The target is holo-[acyl-carrier-protein] synthase from Eubacteriales.

Target sequence: MIRGIGIDLLETERIRAALERPGFREKYYTAAELALSPRQLANNFAVKEAVAKAFGFGFRYFGPVEIEVLRDAAGKPYVRLHGRAGKMALRLRIKKVHVSLSDTERHIMAAAVMER

Starting nanobody, numbered sequentially along the chain: QVQLVETGGGLVQAGGSLRLSCAASGRTSSIDYMAWFRQAPGTEREFVALIFDPDAIDYADSVKGRFVISRDNDKNMAYLQMNSLKSEDTAIYYCGASYGFRGYDYDDAKTYDYWGQGTQVTVSS

The predicted pose of the binder on its target:
């Protein structure tokens, strides 16, 4: 059963500019994420937004750093939910969070599907 | 990294109780939640219980009402109080821990980042 779906579409340059602001990286990314390239960090931002939309609460009850976006051995993105985001997923009986992204030089699109 | 060591297993009569302990050491700040699994001979490893904190716990249906999971974050310990034990509870019990929640995949031990070596629980009739 699908619990929620979220989509985010954004301009890559907006995130590249934001990455240079003091405090932005620490607010949005885990230490493991910060080892990624700026392009991958922009992609991760879109995925975090899509996941928050799939919950339906945005970042009202948890922060974007609690939605960690990683890649498996094949390069496929997946998420780990920490702290309050993880507890919310448990309380909502979320079985899996599926994510996907596509990007061009100028745009990033991310999708998230929560399966209950 | 993180090491997990289970203790408290043993032989107990049906209807009896045991308390299992799991001690976490190393970089324990990376652990978001801990869990217990069990494996009987000839079966796959089975989910028993998980805990983030006292307000965020889940149990397998087969143990609900009989087993109680708890966690002491100051001591980096997780506990499994097993009451009203039955012969079908006989298994090796494993402590697992995870860095981040990926959902309720009760049958997939691959969602856990760290494992202990296991402790034997034998319930005699």
């Amino acid at each position: 059963m699908i619990r929620g779906i979220g989509i985010d579409l954004l301009e890559t340059e907006r995130i590249r500019a934001a990455l240079e602001r003091p405090g932005f990286r620490e607010k949005y990314y885990t230490a493991a994420e910060l080892a990624l390239s700026p392009r991958q960090l922009a992609n991760n931002f879109a995925v975090k937004e899509a996941v928050a939309k799939a919950f339906g609460f945005g970042f009202r009850y948890f922060g974007p750093v609690e939605i960690e976006v990683l890649r498996d051995a094949a390069g496929k993105p997946y998420v780990r939910l920490h702290g309050r985001a993880g507890k919310m997923a448990l309380r909502l009986r979320i079985k899996k969070v599926h994510v996907s992204l596509s990007d061009t030089e100028r745009h990033i699109m991310a999708a998230a599907v929560m399966e209950r | 990294q993180v090491q997990l060591v289970e203790t408290g297993g043993g032989l107990v009569q049906a209807g009896g109780s045991l308390r299992l302990s799991c001690a976490a050491s190393g970089r324990t700040s990376s652990i978001d939640y801990m869990a217990w699994f069990r494996q009987a001979p000839g079966t796959e490893r089975e989910f028993v219980a998980l805990i983030f904190d006292p307000d965020a716990i889940d149990y397998a249906d087969s143990v609900k009402g009989r087993f109680v999971i708890s966690r002491d974050n100051d001591k980096n310990m997780a506990y499994l109080q097993m009451n009203s034990l039955k012969s079908e509870d006989t298994a090796i019990y494993y402590c697992g821990a995870s860095y981040g929640f990926r959902g309720y995949d009760y049958d997939d031990a691959k969602t856990y980042d760290y494992w202990g070596q296991g402790t034997q629980v034998t319930v005699s009739s």

All structures and outcomes here are computed rather than measured, so read every effect on binding as a prediction.

The first candidate, F52Y+R102Y, is predicted to bind worse than the starting design. In that design, the binder's F52 in CDR2 lies against G86, K87 and L90 on a target helix, while R102 in CDR3 rests on the target's Y78 and R80. The mutations add a hydroxyl to one side chain and remove the charge from the other. The candidate has no reliably modeled placement on the target, and the loss cannot be assigned to either change.

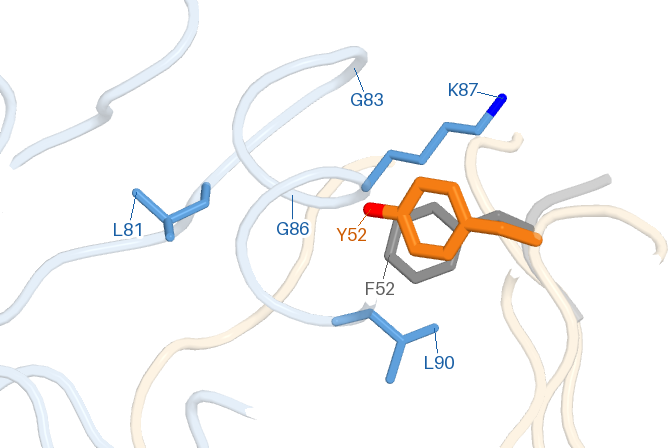
F52Y beside target residues G86, K87 and L90, with the old side chain in gray, the new one in orange and the target's residues in blue. Here and below, any dashes link polar atoms that lie close in one sampled model; a bond that most other predictions lack is treated as absent in the text.

S98A is predicted to be tolerated, ranking about level with the starting design. This CDR3 serine only grazes the target's R80, and alanine makes no consistent contact. The serine hydroxyl seems to contribute little, and with nothing gained, the starting design stays in place.

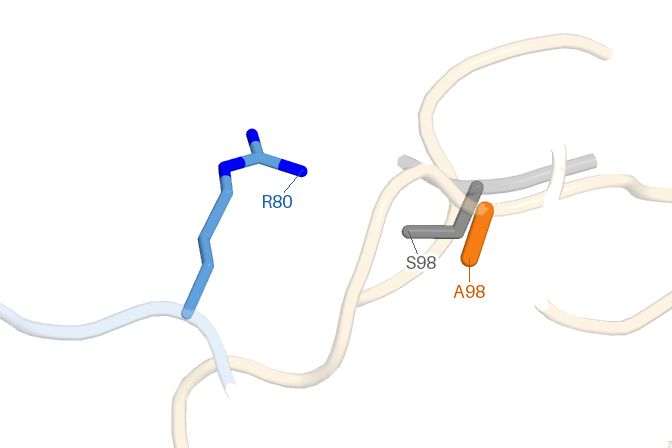
S98A near the target's R80.

Y104G, also in CDR3, leaves the ranking essentially unchanged. The tyrosine lies against the target's I94 and K95 and forms a backbone-to-backbone hydrogen bond with K95, whereas glycine merely brushes K95. Losing a whole ring at no clear cost suggests that a visible contact need not be an important one. The mutation is not carried forward.

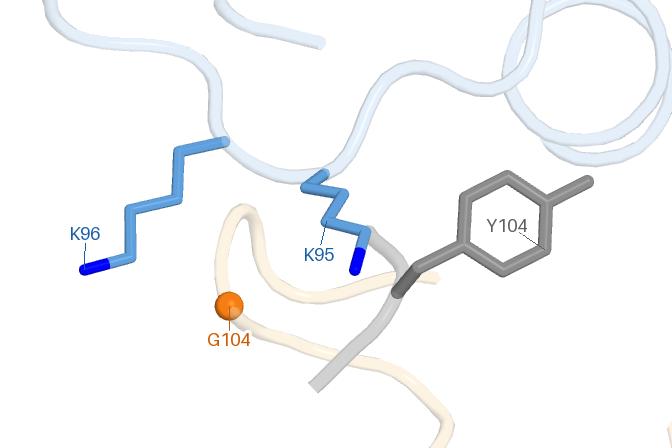
Y104G near target residues K95 and K96, with the old binder overlaid on the new pose.

With F101V, the candidate ranks lower than the starting design. F101 in CDR3 hydrogen-bonds through its backbone to the backbone of the target's L81, and its ring sits among L81, G86, A89 and L90. With valine, the binding mode becomes uncertain. Valine is hydrophobic too, but it is probably too short to cover this largely nonpolar patch.

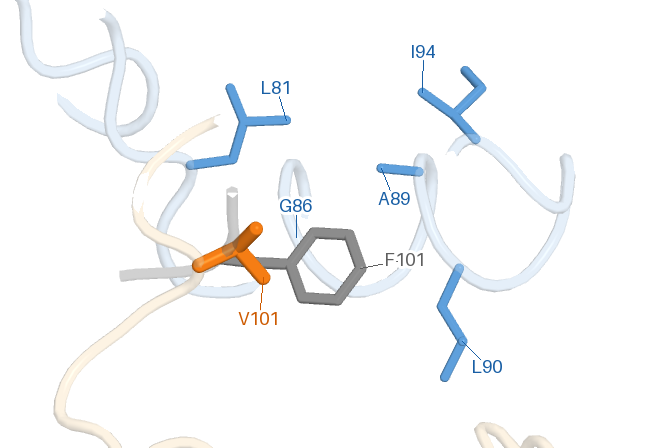
F101V among target residues L81, G86, A89 and L90.

F52W+Y104E comes out ahead in the prediction and becomes the best design so far. Tryptophan keeps the contacts with the target's G86 and K87 but gives up L90, and glutamate only skims K95. Elsewhere, the binder's Y106 gains a contact with K95, while its D32 stops packing against the target's H82. The broader ring may suit the helix surface, where glycine leaves the backbone exposed, and an acid may suit the nearby lysines. Both mutations are carried forward, though neither can be credited separately.

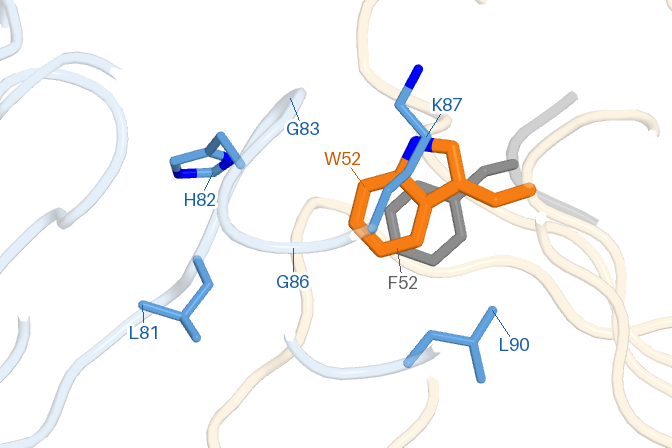
F52W beside target residues G86, K87 and L90.

R102Y+Y106H is predicted to bind far worse than this new best design. Before the change, the binder's R102 lies against the target's R80, and Y106 in CDR3 covers L90 and K95. Histidine offers that leucine a smaller, more polar ring, which could matter, but no dependable pose emerges to separate its effect from that of R102Y.

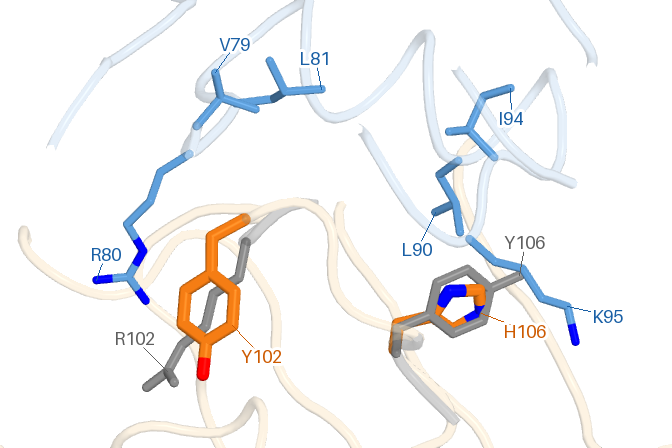
R102Y+Y106H with target residues R80, L90 and K95.

Next, W52Y+R102Y falls far behind in the prediction. It replaces both the tryptophan on the target's G86 and K87 and the arginine on R80, and again the binder finds no well-defined position. R102Y has now appeared in each of the poorly scoring pairs, which makes it a suspect without establishing it as the cause.

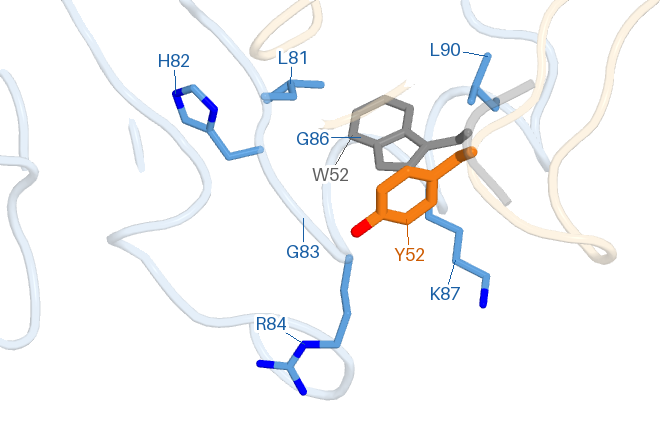
W52Y next to target residues G86, K87 and L90.

D105E+D113E ranks lower than the best design so far. Each mutation lengthens a CDR3 acid by one carbon. E105 keeps the backbone hydrogen bond to the target's K95 and now touches K95 as well as K96, while E113 preserves the salt bridge to R80. Farther away, the binder's D55 loses a salt bridge with the target's R91. That loss may contribute, but the local contacts do not explain the decline.

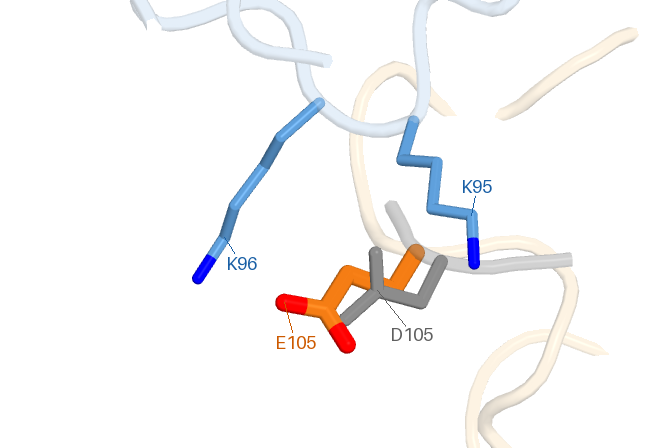
D105E beside target residues K95 and K96.

The pair G103A+D113N is predicted to be damaging. G103 in CDR3 makes a backbone hydrogen bond with V97 on a target strand; alanine loses it and instead presses against I94, K95 and K96. Neutral N113 gives up the salt bridge to the target's R80. The rest of the binder also shifts: W52 gains G83 and L90, A56 moves from K87 to L90, D32 loses its hydrogen bond to H82, and F101 stops packing on L81. Either the added methyl group or the missing charge could be responsible.

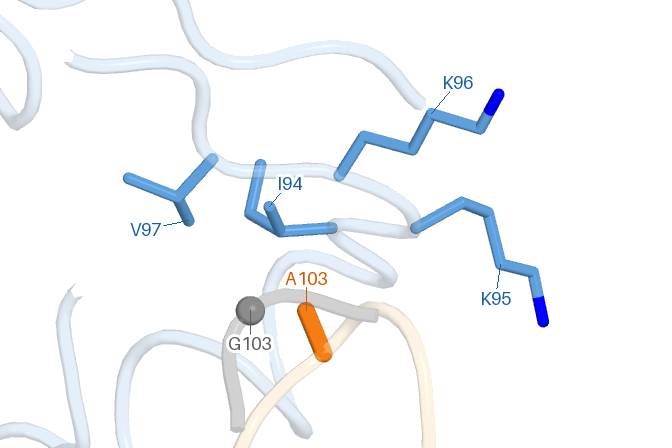
G103A against target residues I94, K95, K96 and V97.

On its own, R102Y is predicted to bind far worse and yields no trustworthy pose. This single mutation is therefore enough for a large loss, and the earlier pairs say little about its partners. The result is instructive because the binder's R102 sits close to the target's R80, where removing a like charge might seem helpful. Arginines can stack their flat guanidinium groups, however, and such an arrangement, or simply the flexible side chain, may suit this spot.

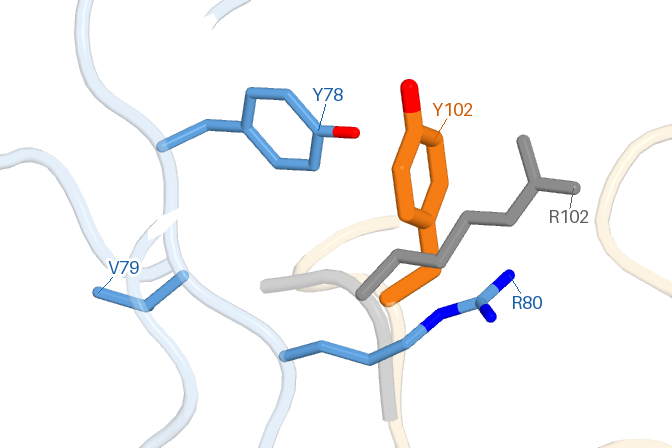
R102Y near target residues Y78, V79 and R80.

Y99Q+R102Y ranks far lower than the best design so far. Y99 in CDR3 lays its ring against the target's H82 and has a hydrogen bond to R80 involving the backbone. Glutamine removes that ring, and the complex cannot be modeled with confidence. Since R102Y alone does the same, all we learn about Y99Q is that it does not rescue the design.

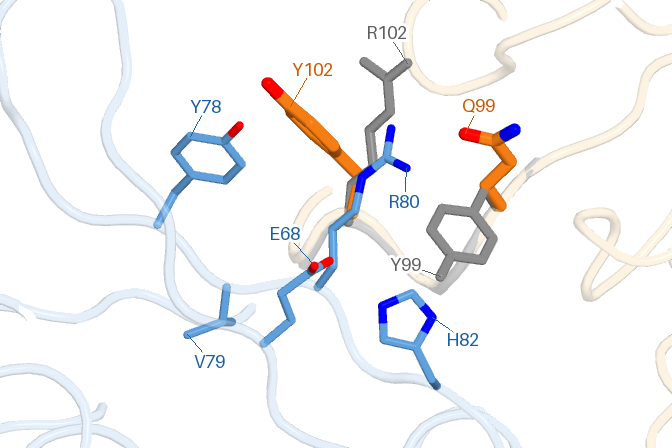
Y99Q+R102Y with target residues Y78, R80 and H82.

W52Y by itself comes out behind in the prediction. Tyrosine touches the same target residues as tryptophan, G86 and K87, and the binder's D105 even gains a salt bridge with K95. The contacts alone do not account for the loss. One plausible reading is that tryptophan's larger surface covers the helix more fully, so W52 is retained.

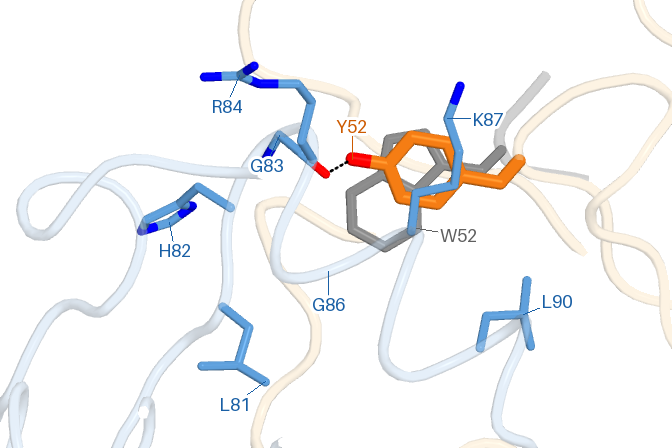
W52Y alongside target residues G83, G86 and K87.

The single mutation F101W is predicted to be strongly advantageous. In the best design so far, F101 sits among the target's L81, A89, I94 and K95. Tryptophan keeps these contacts and the backbone hydrogen bond to L81, and also reaches V97. The binder's W52 picks up G83, while Y106 loses its contact with K95 and D107 its salt bridge to the same lysine. Filling this hydrophobic pocket more completely appears to outweigh those losses, and F101W joins F52W+Y104E in the new best design.

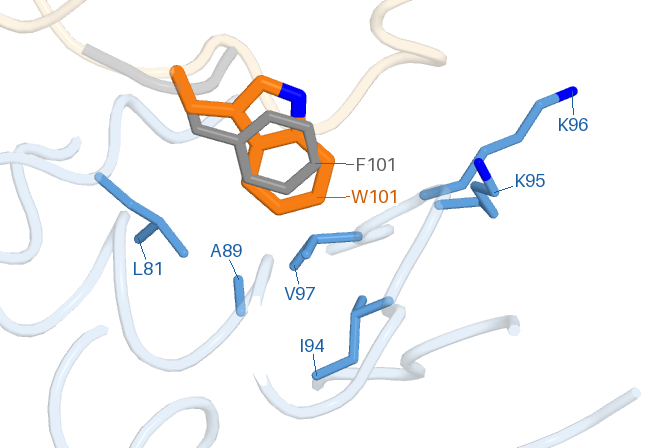
F101W among target residues L81, A89, I94, K95 and V97.

Changing that tryptophan with W101Y gives a candidate predicted to bind far worse. Tyrosine keeps the backbone bond to the target's L81 and still touches L81 and A89, but no longer packs against I94, K95 or V97. A new hydrogen bond to the I94 backbone and the return of the salt bridge from the binder's D107 to K95 do not compensate. Taken with valine and phenylalanine, this suggests that the pocket rewards a large nonpolar surface more than an extra polar bond.

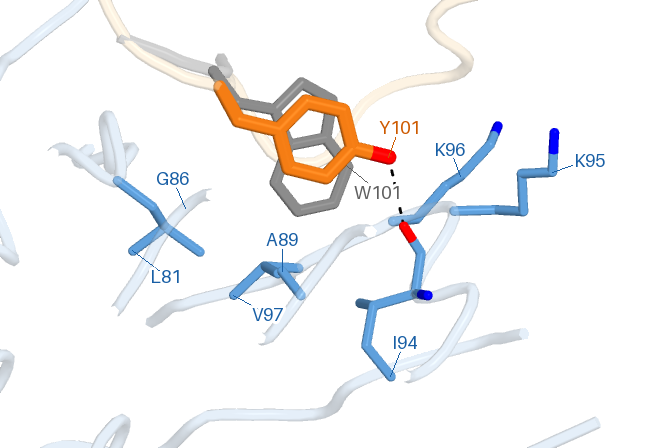
W101Y with target residues L81, A89, I94 and V97.

R102I lands far behind in the prediction. Isoleucine still lies against the target's R80 and removes the pairing of like charges, so the contacts offer no clear reason for the drop. As both an aromatic and a branched aliphatic replacement fare badly, arginine probably supplies something specific, perhaps its reach or its guanidinium group.

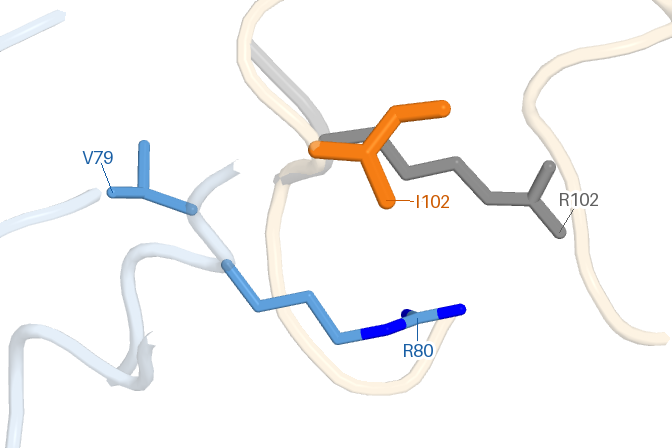
R102I beside target residues V79 and R80.

G103P is predicted to be severely damaging. The glycine's backbone hydrogen-bonds to the target's V97, whereas the proline candidate has no credible pose. Proline lacks a backbone NH and restricts how the loop can bend. The earlier alanine candidate also lost this bond, though alongside another mutation, so the close approach to the strand probably depends on glycine's small size and flexibility.

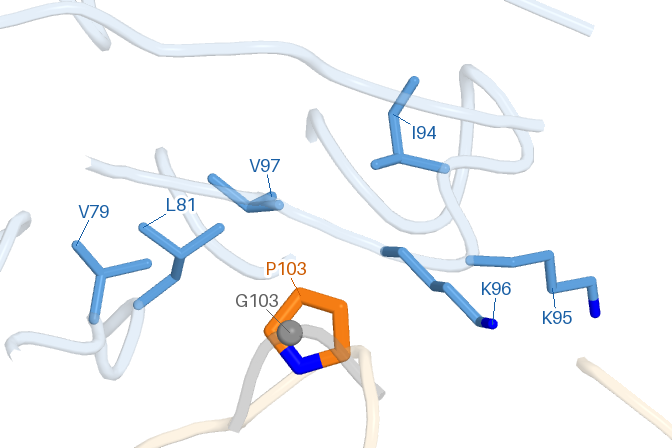
G103P near target residues I94, K95, K96 and V97.

With Y99G, the design ranks far lower. The ring that rested on the target's H82 is gone, although G99 forms a backbone hydrogen bond to H82 and the binder's neighboring G100 takes over the bond to R80. These bonds apparently cannot replace the ring's packing, and a second consecutive glycine may also leave CDR3 too flexible.

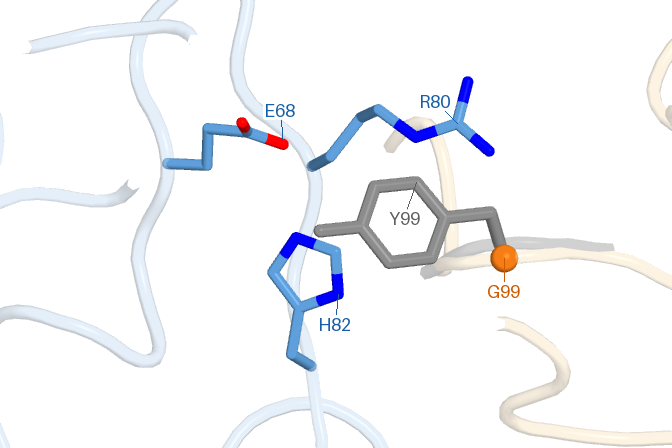
Y99G with target residues R80 and H82.

E104W is predicted to bind much worse. The glutamate makes only glancing contact with the target's K95 and K96, yet tryptophan leaves the binder's placement unresolved. Tyrosine and glycine were both acceptable here in the starting background, so neither an aromatic ring nor the absence of charge is a sufficient explanation. Tryptophan may be too bulky for the loop as it now sits, and E104 stays.

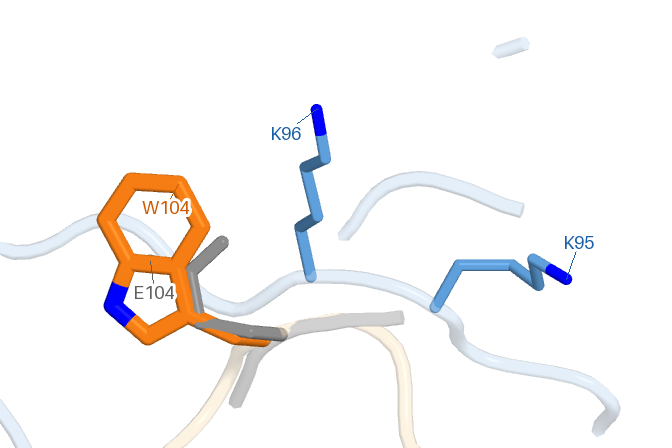
E104W near target residues K95 and K96.

The best design overall carries F52W+F101W+Y104E. It is predicted to bind far better than the starting nanobody, and its interface is modeled with confidence.

Final sequence: QVQLVETGGGLVQAGGSLRLSCAASGRTSSIDYMAWFRQAPGTEREFVALIWDPDAIDYADSVKGRFVISRDNDKNMAYLQMNSLKSEDTAIYYCGASYGWRGEDYDDAKTYDYWGQGTQVTVSS

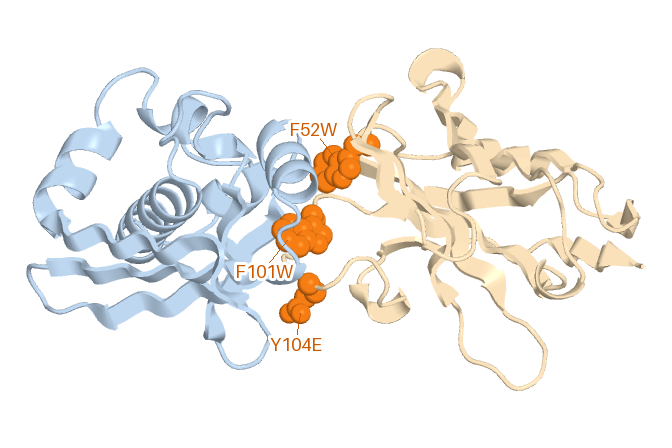
The whole final complex, with the target in pale blue, the binder in pale orange and the side chains changed by F52W+F101W+Y104E as orange spheres.

The predictions favor a binder that fills the target pocket formed by L81, A89, I94, K95 and V97 with a large hydrophobic ring. Tryptophan at binder position 101 does this best among the residues tried. Around it, CDR3 holds the target's strands through backbone hydrogen bonds, from W101 to L81, G103 to V97 and D105 to K95. The models favor keeping glycine at 103, arginine at 102 against the target's R80, and tyrosine at 99 against H82.

In CDR2, tryptophan is preferred to tyrosine at position 52, where it covers the target's G83, G86 and K87. The favored design also pairs the binder's D53 with K87 and D113 with R80, and places D32 against H82 and Y106 against L90, although none of these was tested alone. Position 98 tolerates alanine, and position 104 seems to need little direct contact.

The predictions argue against valine or tyrosine at 101, tyrosine or isoleucine at 102, proline at 103, glycine at 99 and tryptophan at 104. On this target, they give no support to trading ring packing for an extra hydrogen bond, or to replacing R102 merely because it sits beside another positive charge.